User: Part of this site is greasy, with tyrosine rings and small aliphatic side chains on neighboring strands, and part is acidic, with two adjacent glutamates in a loop. A binder has to bury oil in one place and answer negative charge in another. The target is a PKD domain-containing protein from Bacteroidota, and the binder is an antibody Fv. Here are the starting sequences, numbered sequentially along each chain.
Target: MKATSVLFVAFLFFAASCGKTPFPCFIVSEKEDSIPVNKMVYFNAICSDNAKEYFWAFPNDSVAYEEYVGYIFRDTGNAEVSLMVGNGNKTQRMVKHLHVVQ
Starting Fv, heavy then light: VH: QVHLVQSGAEVKEPGSSVTVSCKASGGSLWDHFVSWVRQAPGQGLEWMGGIFPIFDVATSAQRFQGRVTFTADESTTTVYMDLSSLRSDDTAVYYCARQAESEDDEPLSSVRVYFDSWGQGTLVTVSS VL: EIVMTQSPATLSLSSGERATLSCRASRSVGNNLAWYQQKPGQAPRLLIYDASTRATGFSARFAGSGSGTEFTLTISSLQSEDSAIYYCQQTKEQKALTFGQGTKVEIK

In silico complex, binder last:
Amino acid sequence: MKATSVLFVAFLFFAASCGKTPFPCFIVSEKEDSIPVNKMVYFNAICSDNAKEYFWAFPNDSVAYEEYVGYIFRDTGNAEVSLMVGNGNKTQRMVKHLHVVQ
Amino acid sequence: QVHLVQSGAEVKEPGSSVTVSCKASGGSLWDHFVSWVRQAPGQGLEWMGGIFPIFDVATSAQRFQGRVTFTADESTTTVYMDLSSLRSDDTAVYYCARQAESEDDEPLSSVRVYFDSWGQGTLVTVSS
Amino acid sequence: EIVMTQSPATLSLSSGERATLSCRASRSVGNNLAWYQQKPGQAPRLLIYDASTRATGFSARFAGSGSGTEFTLTISSLQSEDSAIYYCQQTKEQKALTFGQGTKVEIK
């Protein structure tokens, strides 16, 4: 039984101000049903709202924390990419299902 | 390599609008963040916002929201900045700048928005 | 937004001296910091990115250091062509990029 990578958010920043609910949103630089294998693909969370922190989960237990990231898929087939955003108090998560091709 | 050429200087009346163009040669703007930065006489650099043409996403600095619009034309490799409701303190040199190429092929990398290609600047003078 | 504060405002030194320029961020930016050089009548030129990586075309006399909220640009043995205004820029928040107000470096 593979342990699915549990998105562990290390957003332990307790801001003094009451934050609005964060809204995750990200854009992919390639068509989501035709992601090229062995090529850098870009993921941009710029469309997210009320986000101060970012947490990405990519295949093979790869994680990132920046708003704008690049990832190279090494295996064809279906892949999941998730983004969790936080404001120090609240977090919200979204997932996209991608299809990686030759 | 890539060269950014901006439209010429303009003299404008208060309350009017200006459009500054930024055209690339020797490279593309389509897959790069293109930013606009202004500099009033004797002052520092002020980021205004920019556009990711490939994502069709524009963002503006808070102080310019409602007054500035960024657009891009892929067929001519040109981006535009439109600034409306001009006033005398909008007198500045306006630069376009393109995001640097990524140099790292690591399987997972952060993408930074810093600018290694700048246009020559466009002086916009708003008369009082 | 992240406020970038540079010091000193003006740095007047003799040729051959070491210049030390400071840049402070109001919140941590990690290593998401760039430095630019701007000479009179010219556009800014990328000098340092990722806090410490020197851009192509600049001498090893230029060195960037720091992380988080405190950053330093050092010019070891100042040359006449180094007379310029230097700006730091945070790249952490792509919806709210900000520059420091600049440090003018002058040769006496």
How does the starting design sit on the target?

Advisor: Everything here is computed, not measured: the structures are models, and each verdict on binding is a prediction drawn from how the modeled interface scores. In the model, heavy CDR-H3 does much of the work. Leu108 sits among the target's Phe58, Ser62, Val63, Ala64 and Tyr71, while Pro107, Ser109 and Val111 form backbone hydrogen bonds with target Ile72, Gly70 and Tyr68. Heavy CDR-H2 covers the target's Ile46 and Ile27 region, and light CDR-L3 brings Gln94 and Lys95 to the loop side.

User: Take the mutant with heavy F52H and D105N. Phe52, in CDR-H2, lies against the target's Ile46 and Tyr68; Asp105, in CDR-H3, has no lasting contact. What happens when the ring becomes histidine?

Advisor: A large predicted gain, so this mutant becomes the best design so far. His52 only grazes the target's Ile27, and Asn105 still makes no lasting contact. Around them, heavy Phe33 now covers Ile46, Val57 shifts from Ile46 to Cys47, and Glu101 reaches Tyr42, while Phe55 gives up Ser29 and Asn44. Perhaps a smaller, more polar side chain at 52 lets its neighbors settle better, but the two mutations are not separated.

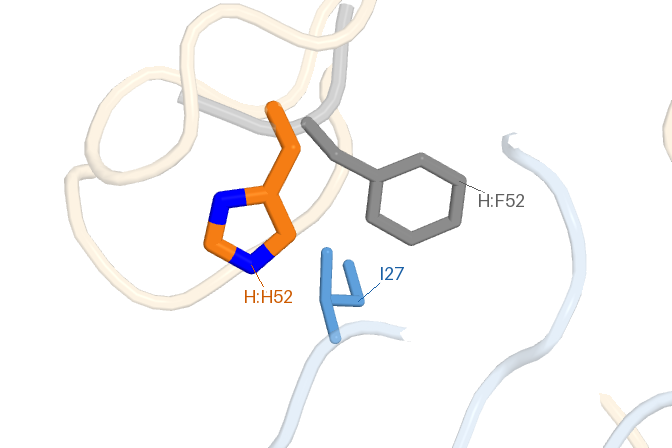
Heavy F52H, with the old binder laid onto the new pose: old side chain gray, new one orange, and the target's Ile27 blue. Only one of the repeated predictions is pictured each time, with dashes for its possible hydrogen bonds; the description keeps to bonds found in a majority of the models.

User: Now heavy P107D, L108Q and S109F, all in CDR-H3. Pro107 and Ser109 hold backbone hydrogen bonds with the target's Ile72 and Gly70, and Leu108 fills the pocket of Phe58, Ser62, Val63, Ala64 and Tyr71. Does the loop tolerate this?

Advisor: The mutant is expected to reduce affinity greatly, and the best design so far stays. Asp107 loses the bond with Ile72. Gln108 makes only slight contact with Val63, Ala64, Gly70 and Tyr71, whereas Phe109 keeps the Gly70 bond and adds contact with Met40. A likely reason is that glutamine's polar end suits a greasy pocket poorly, though the three changes come together.

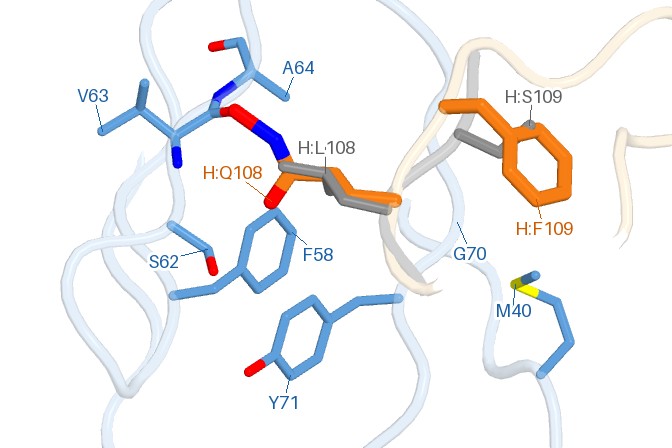
Heavy L108Q and S109F beside the target's Met40, Phe58, Ser62, Val63, Ala64, Gly70 and Tyr71.

User: What about heavy V111W with light Q94N? Val111 nestles against the target's Tyr42, Tyr68 and Val69 and shares a backbone hydrogen bond with Tyr68. Light Gln94, in CDR-L3, hydrogen-bonds to Asn44 and Glu67 and also touches Ile46 and Tyr68.

Advisor: A large predicted loss; the mutant is set aside. The model finds no trustworthy placement for it, so there are no new contacts to read. Tryptophan may simply be too bulky for valine's place, and asparagine is shorter than glutamine, but which one matters more is unknown.

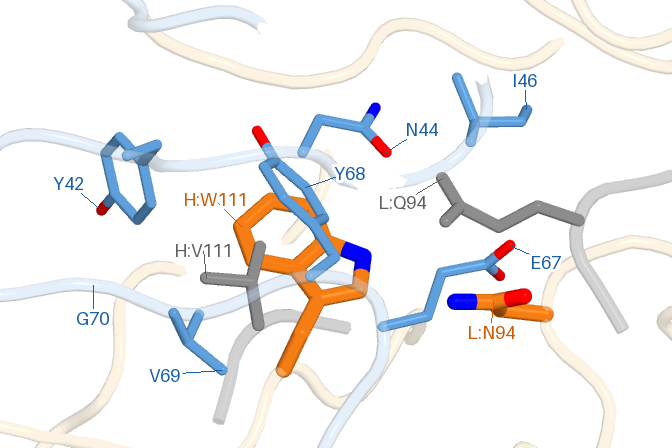
Heavy V111W and light Q94N near the target's Tyr42, Asn44, Ile46, Glu67, Tyr68, Val69 and Gly70.

User: Suppose position 111 gets a slimmer, flexible side chain instead: heavy V111M, with heavy S109Q and light Q94L. Ser109 contributes its backbone bond with the target's Gly70; Val111 and Gln94 have the contacts just described.

Advisor: Affinity is again expected to fall sharply, and the best design so far is unchanged. No dependable pose emerges. Leucine is about as large as glutamine but cannot hydrogen-bond through its side chain, which may cost the links to Asn44 and Glu67. The mutant cannot say how much each mutation contributes.

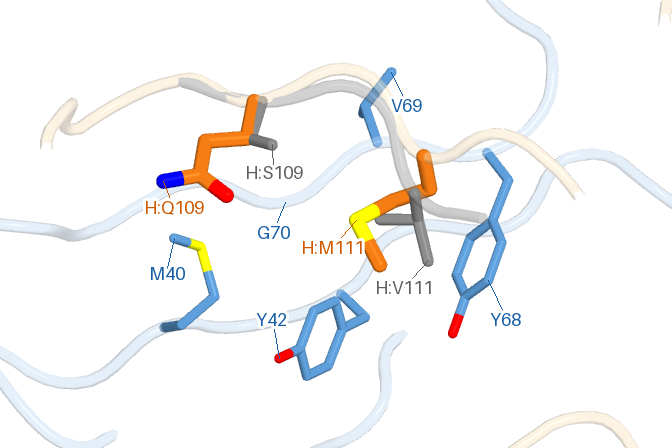
Heavy V111M and S109Q near the target's Met40, Tyr42, Tyr68, Val69 and Gly70.

User: Consider heavy E101D, D104V and S109F. In CDR-H3, Glu101 lies along the target's Tyr42 and Tyr68 and hydrogen-bonds to Tyr68, Asp104 lightly brushes Met40, and Ser109 pairs with Gly70 through its backbone. Aspartate keeps the charge, so is E101D mild?

Advisor: The mutant as a whole is not: it carries a large predicted loss and is dropped. The model is too unsure of the complex to give contacts. Aspartate has the same charge as glutamate but a shorter reach, which may weaken the link to Tyr68. Phe109 and Val104 could equally be responsible.

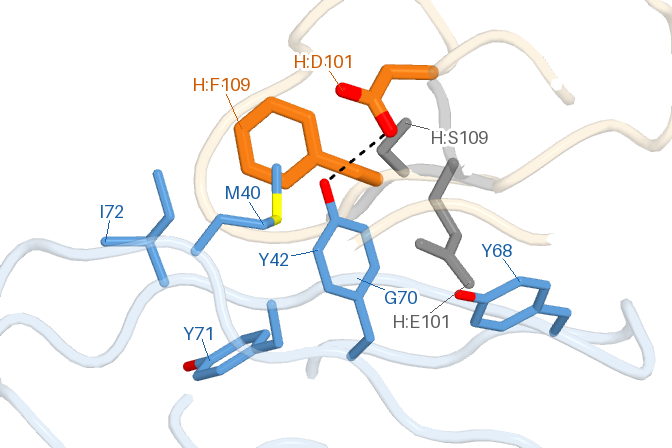
Heavy S109F and E101D near the target's Met40, Tyr42, Tyr68, Gly70, Tyr71 and Ile72.

User: Next, heavy Q99I, P107L and V111P. Gln99 makes only passing contact with the target's Tyr68, Pro107 has its backbone bond with Ile72, and Val111 has both side-chain and backbone contacts.

Advisor: This mutant, too, is expected to reduce affinity by a wide margin, leaving the best design so far in place. Its pose is unresolved. Proline stiffens the backbone and limits its hydrogen bonding, a plausible handicap at 111, where the backbone pairs with Tyr68. That remains a guess with three mutations present.

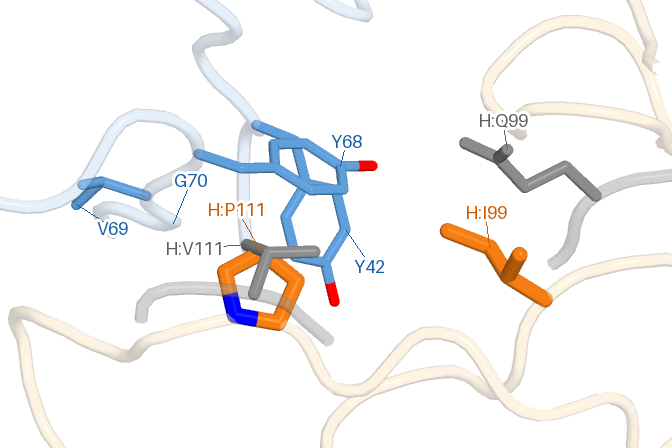
Heavy V111P and Q99I near the target's Tyr42, Tyr68, Val69 and Gly70.

User: How about heavy E103Y and P107A with light Q94P? Glu103 touches the target's Met40 and Tyr42 and hydrogen-bonds to Tyr42. Pro107 pairs with Ile72, and Gln94 bonds to Asn44 and Glu67.

Advisor: A steep predicted loss, and nothing is carried forward. This time the contacts are readable. Tyr103 still covers Met40 and Tyr42 but lacks the hydrogen bond, and Ala107 keeps the backbone bond with Ile72. Light Pro94 touches only Glu67, while heavy Thr59 picks up Ile46. The lost polar links at 103 and 94 are the likeliest cause, since proline's side chain cannot hydrogen-bond.

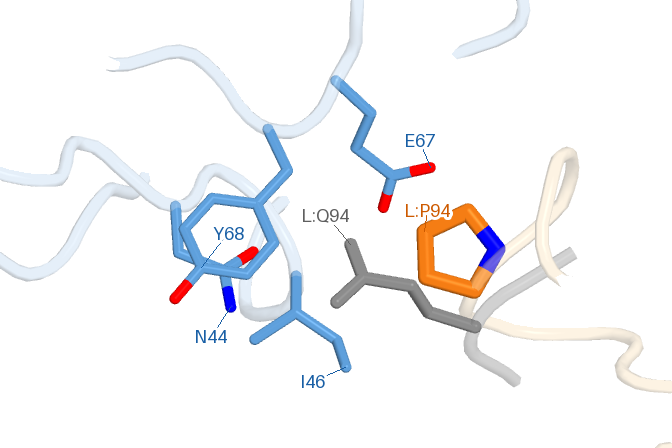
Light Q94P beside the target's Asn44, Ile46, Glu67 and Tyr68.

User: Try heavy E106N, L108D and S110N. Glu106 skims the target's Met40 and Ile72, Leu108 occupies its greasy pocket, and Ser110 rests against Glu66.

Advisor: Predicted affinity drops heavily, so the best design so far holds. The model offers no reliable arrangement. Burying a charged aspartate among Phe58, Val63 and Ala64 is probably costly, although the mutations at 106 and 110 are not ruled out as contributors.

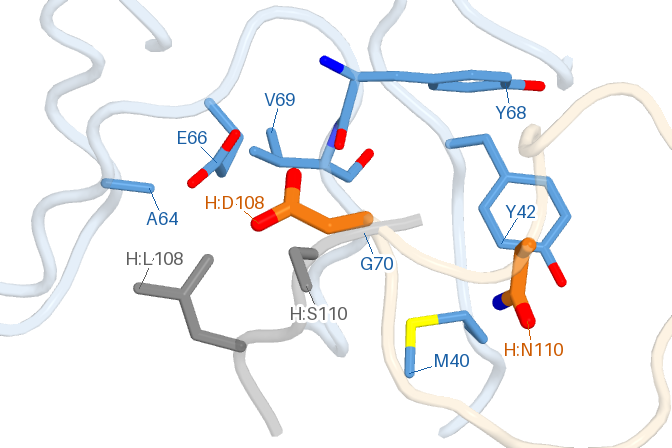
Heavy L108D and S110N, with the mutant laid onto the earlier design's pose, near the target's Met40, Tyr42, Ala64, Glu66, Tyr68, Val69 and Gly70.

User: Here is a pair: heavy E101I and light K92H. Glu101 contacts the target's Tyr42 and Tyr68, with a hydrogen bond to Tyr68; light Lys92, in CDR-L3, forms a salt bridge with Glu66.

Advisor: The pair brings a large predicted loss and is not kept. Ile101 still lies against both tyrosines, but its hydrogen bond is gone. His92 makes no lasting contact, so the salt bridge goes too, and light Gln94 loses its hydrogen bond to Glu67. Keeping the greasy contact seems not to make up for the missing polar and charged ones.

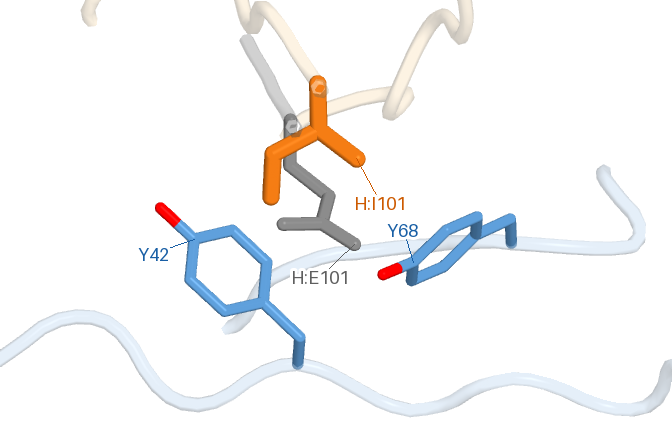
Heavy E101I beside the target's Tyr42 and Tyr68.

User: Go back to position 52, now with heavy H52W plus V113I. His52 only grazes the target's Ile27, and Val113, in CDR-H3, leans on Tyr68. Does a large aromatic ring recover the lost surface?

Advisor: It recovers the surface, yet the mutant is expected to reduce affinity greatly, and His52 stays. Trp52 covers Ile46 and Tyr68, as the original phenylalanine does. Ile113 has only a faint touch on Tyr68. Heavy Ile54 gains Ser29, and Phe55 gains Val28 and Ser29, while Phe33 loses Ile46, Val57 loses Cys47 and Glu101 loses Tyr42. A bulky ring at 52 may displace better-placed neighbors, though V113I could share the blame.

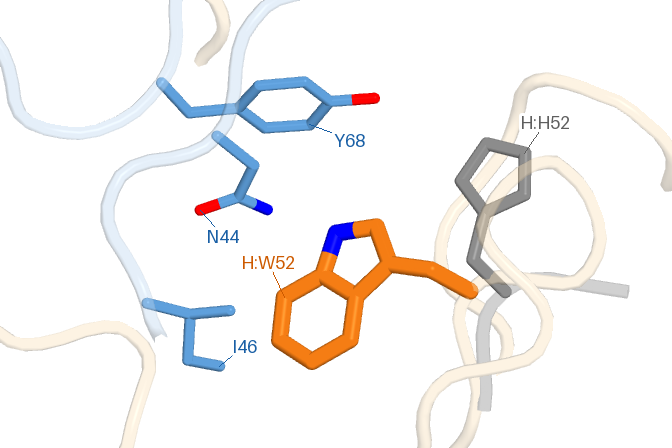
Heavy H52W, with the old binder laid onto the new pose, near the target's Asn44, Ile46 and Tyr68.

User: Then heavy F33Y, E101N and S109V. Phe33, in CDR-H1, covers the target's Ile46; Glu101 bonds to Tyr68; Ser109 pairs with Gly70 through its backbone.

Advisor: Another large predicted loss, with the best design so far retained. No credible pose comes out, so the contacts cannot explain the result. Asparagine is shorter than glutamate and uncharged, which may matter at 101, but the mutant does not isolate it.

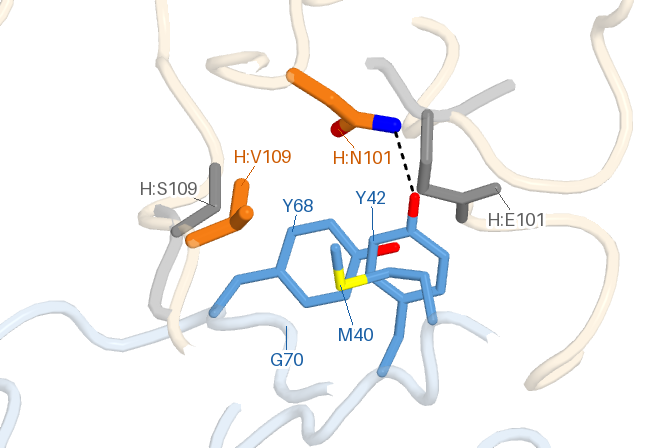
Heavy S109V and E101N near the target's Met40, Tyr42, Tyr68 and Gly70.

User: What of heavy F55L, L108E and S110T? Phe55 sits on the target's Ile27, Leu108 fills the pocket, and Ser110 touches Glu66.

Advisor: Affinity is expected to drop far below that of the best design so far, which remains the reference. Once more the model cannot place the complex with confidence. Glutamate puts a negative charge where leucine has only greasy surroundings, a probable problem, with the share of the other two mutations unknown.

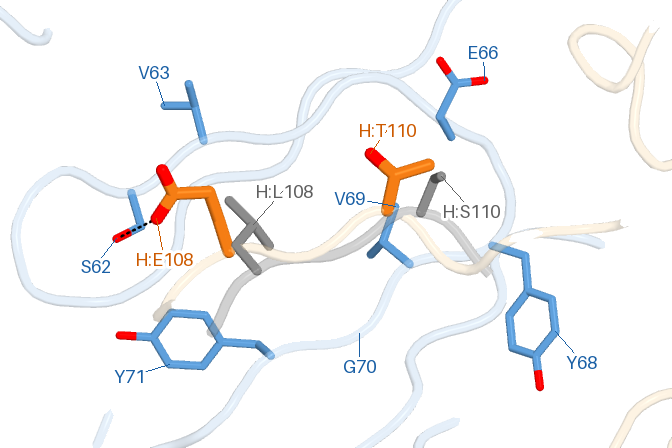
Heavy L108E and S110T near the target's Ser62, Val63, Glu66, Tyr68, Val69, Gly70 and Tyr71.

User: Position 108 can also stay nonpolar: heavy L108P, together with F55Y and D104N. The old residues are the pocket-filling leucine, Phe55 on the target's Ile27, and Asp104 with its light brush on Met40.

Advisor: A predicted loss, plain rather than large, so the mutant is not adopted. Pro108 keeps Phe58, Ser62 and Tyr71 but misses Val63 and Ala64. Tyr55 stays on Ile27 and adds a side-chain hydrogen bond to the backbone of Val28; Asn104 has no lasting contact. Heavy Pro107 now touches Tyr71 and Ile72 but loses its backbone bond with Ile72. The smaller proline probably fills the pocket less fully.

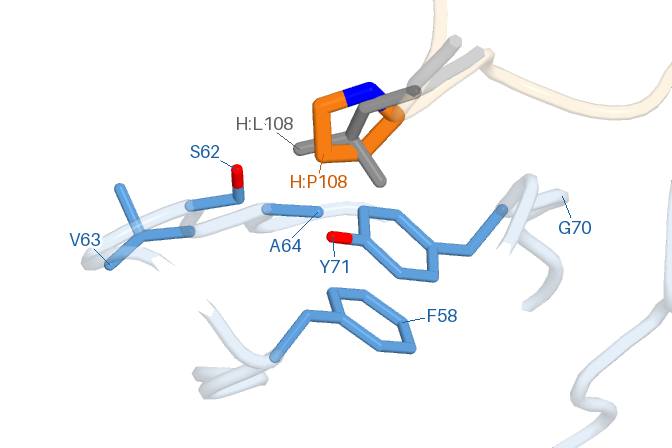
Heavy L108P in the pocket formed by the target's Phe58, Ser62, Val63, Ala64, Gly70 and Tyr71.

User: Does methionine at 111 fare differently with Ser109 left alone? The mutant is heavy V111M with light Q94T. Val111 has Tyr42, Tyr68 and Val69 around it, and Gln94 bonds to Asn44 and Glu67.

Advisor: No: the predicted loss is large, and both original residues stay. The pose is too uncertain to interpret. Threonine is polar but shorter than glutamine, so it may not span the same distance; methionine's longer chain may also fit poorly.

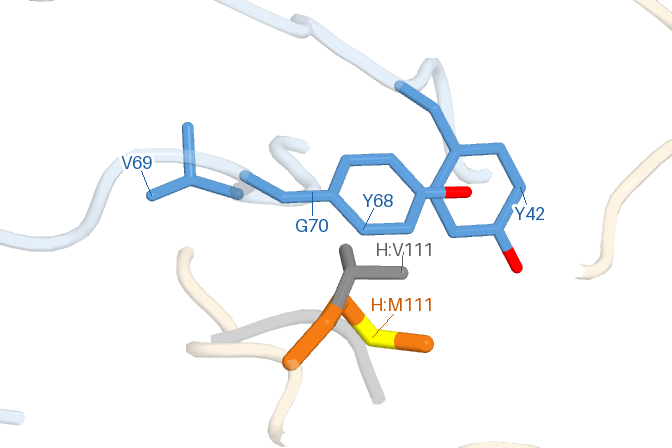
Heavy V111M near the target's Tyr42, Tyr68, Val69 and Gly70.

User: And heavy E101Y with light Q94P? Glu101 contacts Tyr42 and Tyr68 on the target, and Gln94 again supplies the bonds to Asn44 and Glu67.

Advisor: The mutant is expected to reduce affinity strongly and goes no further. The model gives no firm pose. Tyrosine is bulkier than glutamate and has no negative charge, and proline lacks glutamine's polar side chain; either could hurt.

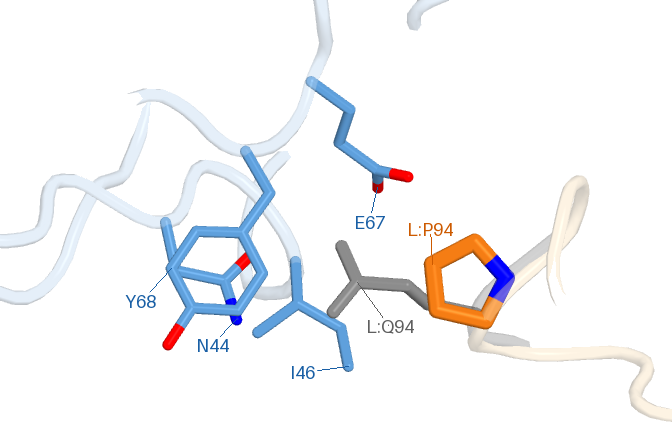
Light Q94P, with the mutant laid onto the earlier design's pose, near the target's Asn44, Ile46, Glu67 and Tyr68.

User: Consider heavy A58T and Q99M with light G30R. Ala58, in CDR-H2, and light Gly30, in CDR-L1, have no lasting contact with the target; Gln99 only skims Tyr68.

Advisor: A predicted gain, clear but not large, and this mutant becomes the best design so far. Arg30 forms a salt bridge with the target's Glu66. Light Gln94 adds a backbone hydrogen bond to Glu67, and Lys95 adds a salt bridge with Glu67. Thr58 and Met99 make no lasting contact. Positive charge facing the acidic pair is the likely reason, though the heavy-chain mutations are not tested apart from it.

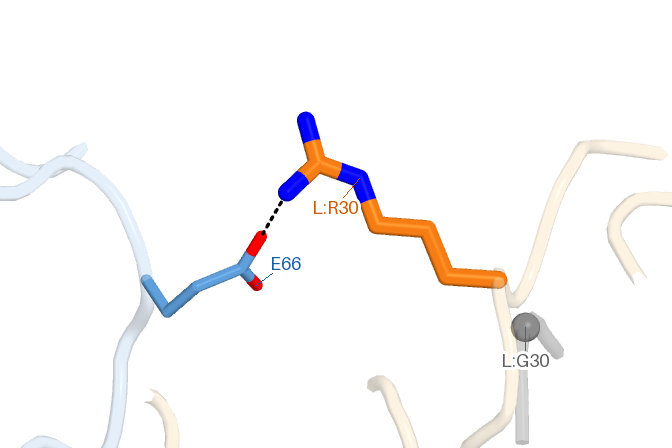
Light G30R beside the target's Glu66.

User: Which design stands as the overall best, and what does it carry?

Advisor: It is this latest mutant, with heavy F52H, A58T, Q99M and D105N and light G30R. Its predicted gain over the starting design is large, and the model is confident of the interface.
Best Fv, heavy then light: VH: QVHLVQSGAEVKEPGSSVTVSCKASGGSLWDHFVSWVRQAPGQGLEWMGGIHPIFDVTTSAQRFQGRVTFTADESTTTVYMDLSSLRSDDTAVYYCARMAESEDNEPLSSVRVYFDSWGQGTLVTVSS VL: EIVMTQSPATLSLSSGERATLSCRASRSVRNNLAWYQQKPGQAPRLLIYDASTRATGFSARFAGSGSGTEFTLTISSLQSEDSAIYYCQQTKEQKALTFGQGTKVEIK

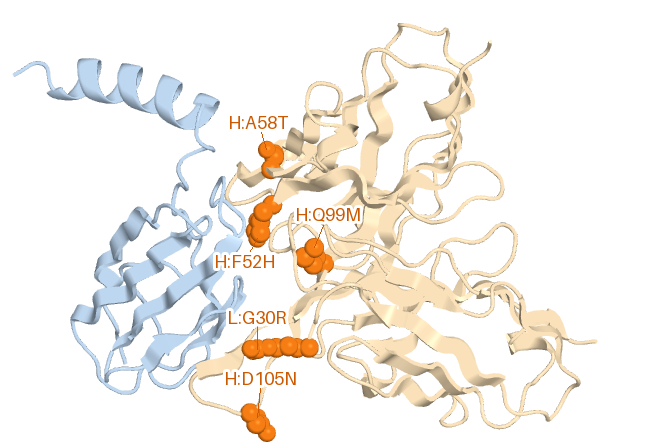
The whole final complex, target pale blue and binder pale orange, with the side chains that differ from the start as orange spheres.

User: So what does this target want from a binder?

Advisor: The predictions favor a greasy CDR-H3 core with polar and basic contacts around it. Every mutant combines mutations, so each lesson is a tendency, not proof.

Heavy 108 wants a nonpolar side chain that fills the pocket: leucine is best, proline comes with a plain loss, and glutamine, aspartate and glutamate come with large ones. Heavy 111 favors compact valine; tryptophan, methionine and proline all appear in mutants with large losses. Serine is the safe choice at 109, and the backbone bonds at 107, 109 and 111 are worth protecting. They are not enough alone, since Ala107 keeps its bond in a mutant that still loses.

Glutamate suits heavy 101, beside Tyr42 and Tyr68; aspartate, asparagine, isoleucine and tyrosine all accompany large losses. Heavy Glu103 also looks worth keeping for its hydrogen bond to Tyr42. At light 94, glutamine's length and polarity seem to matter, as asparagine, leucine, threonine and proline all fall short.

Facing Glu66 and Glu67, the light chain does best with basic residues: Arg30, Lys92 and Lys95. At heavy 52, histidine is favored over phenylalanine and tryptophan, even though both rings cover more of the target. More contact at one position is no guarantee of a better predicted interface.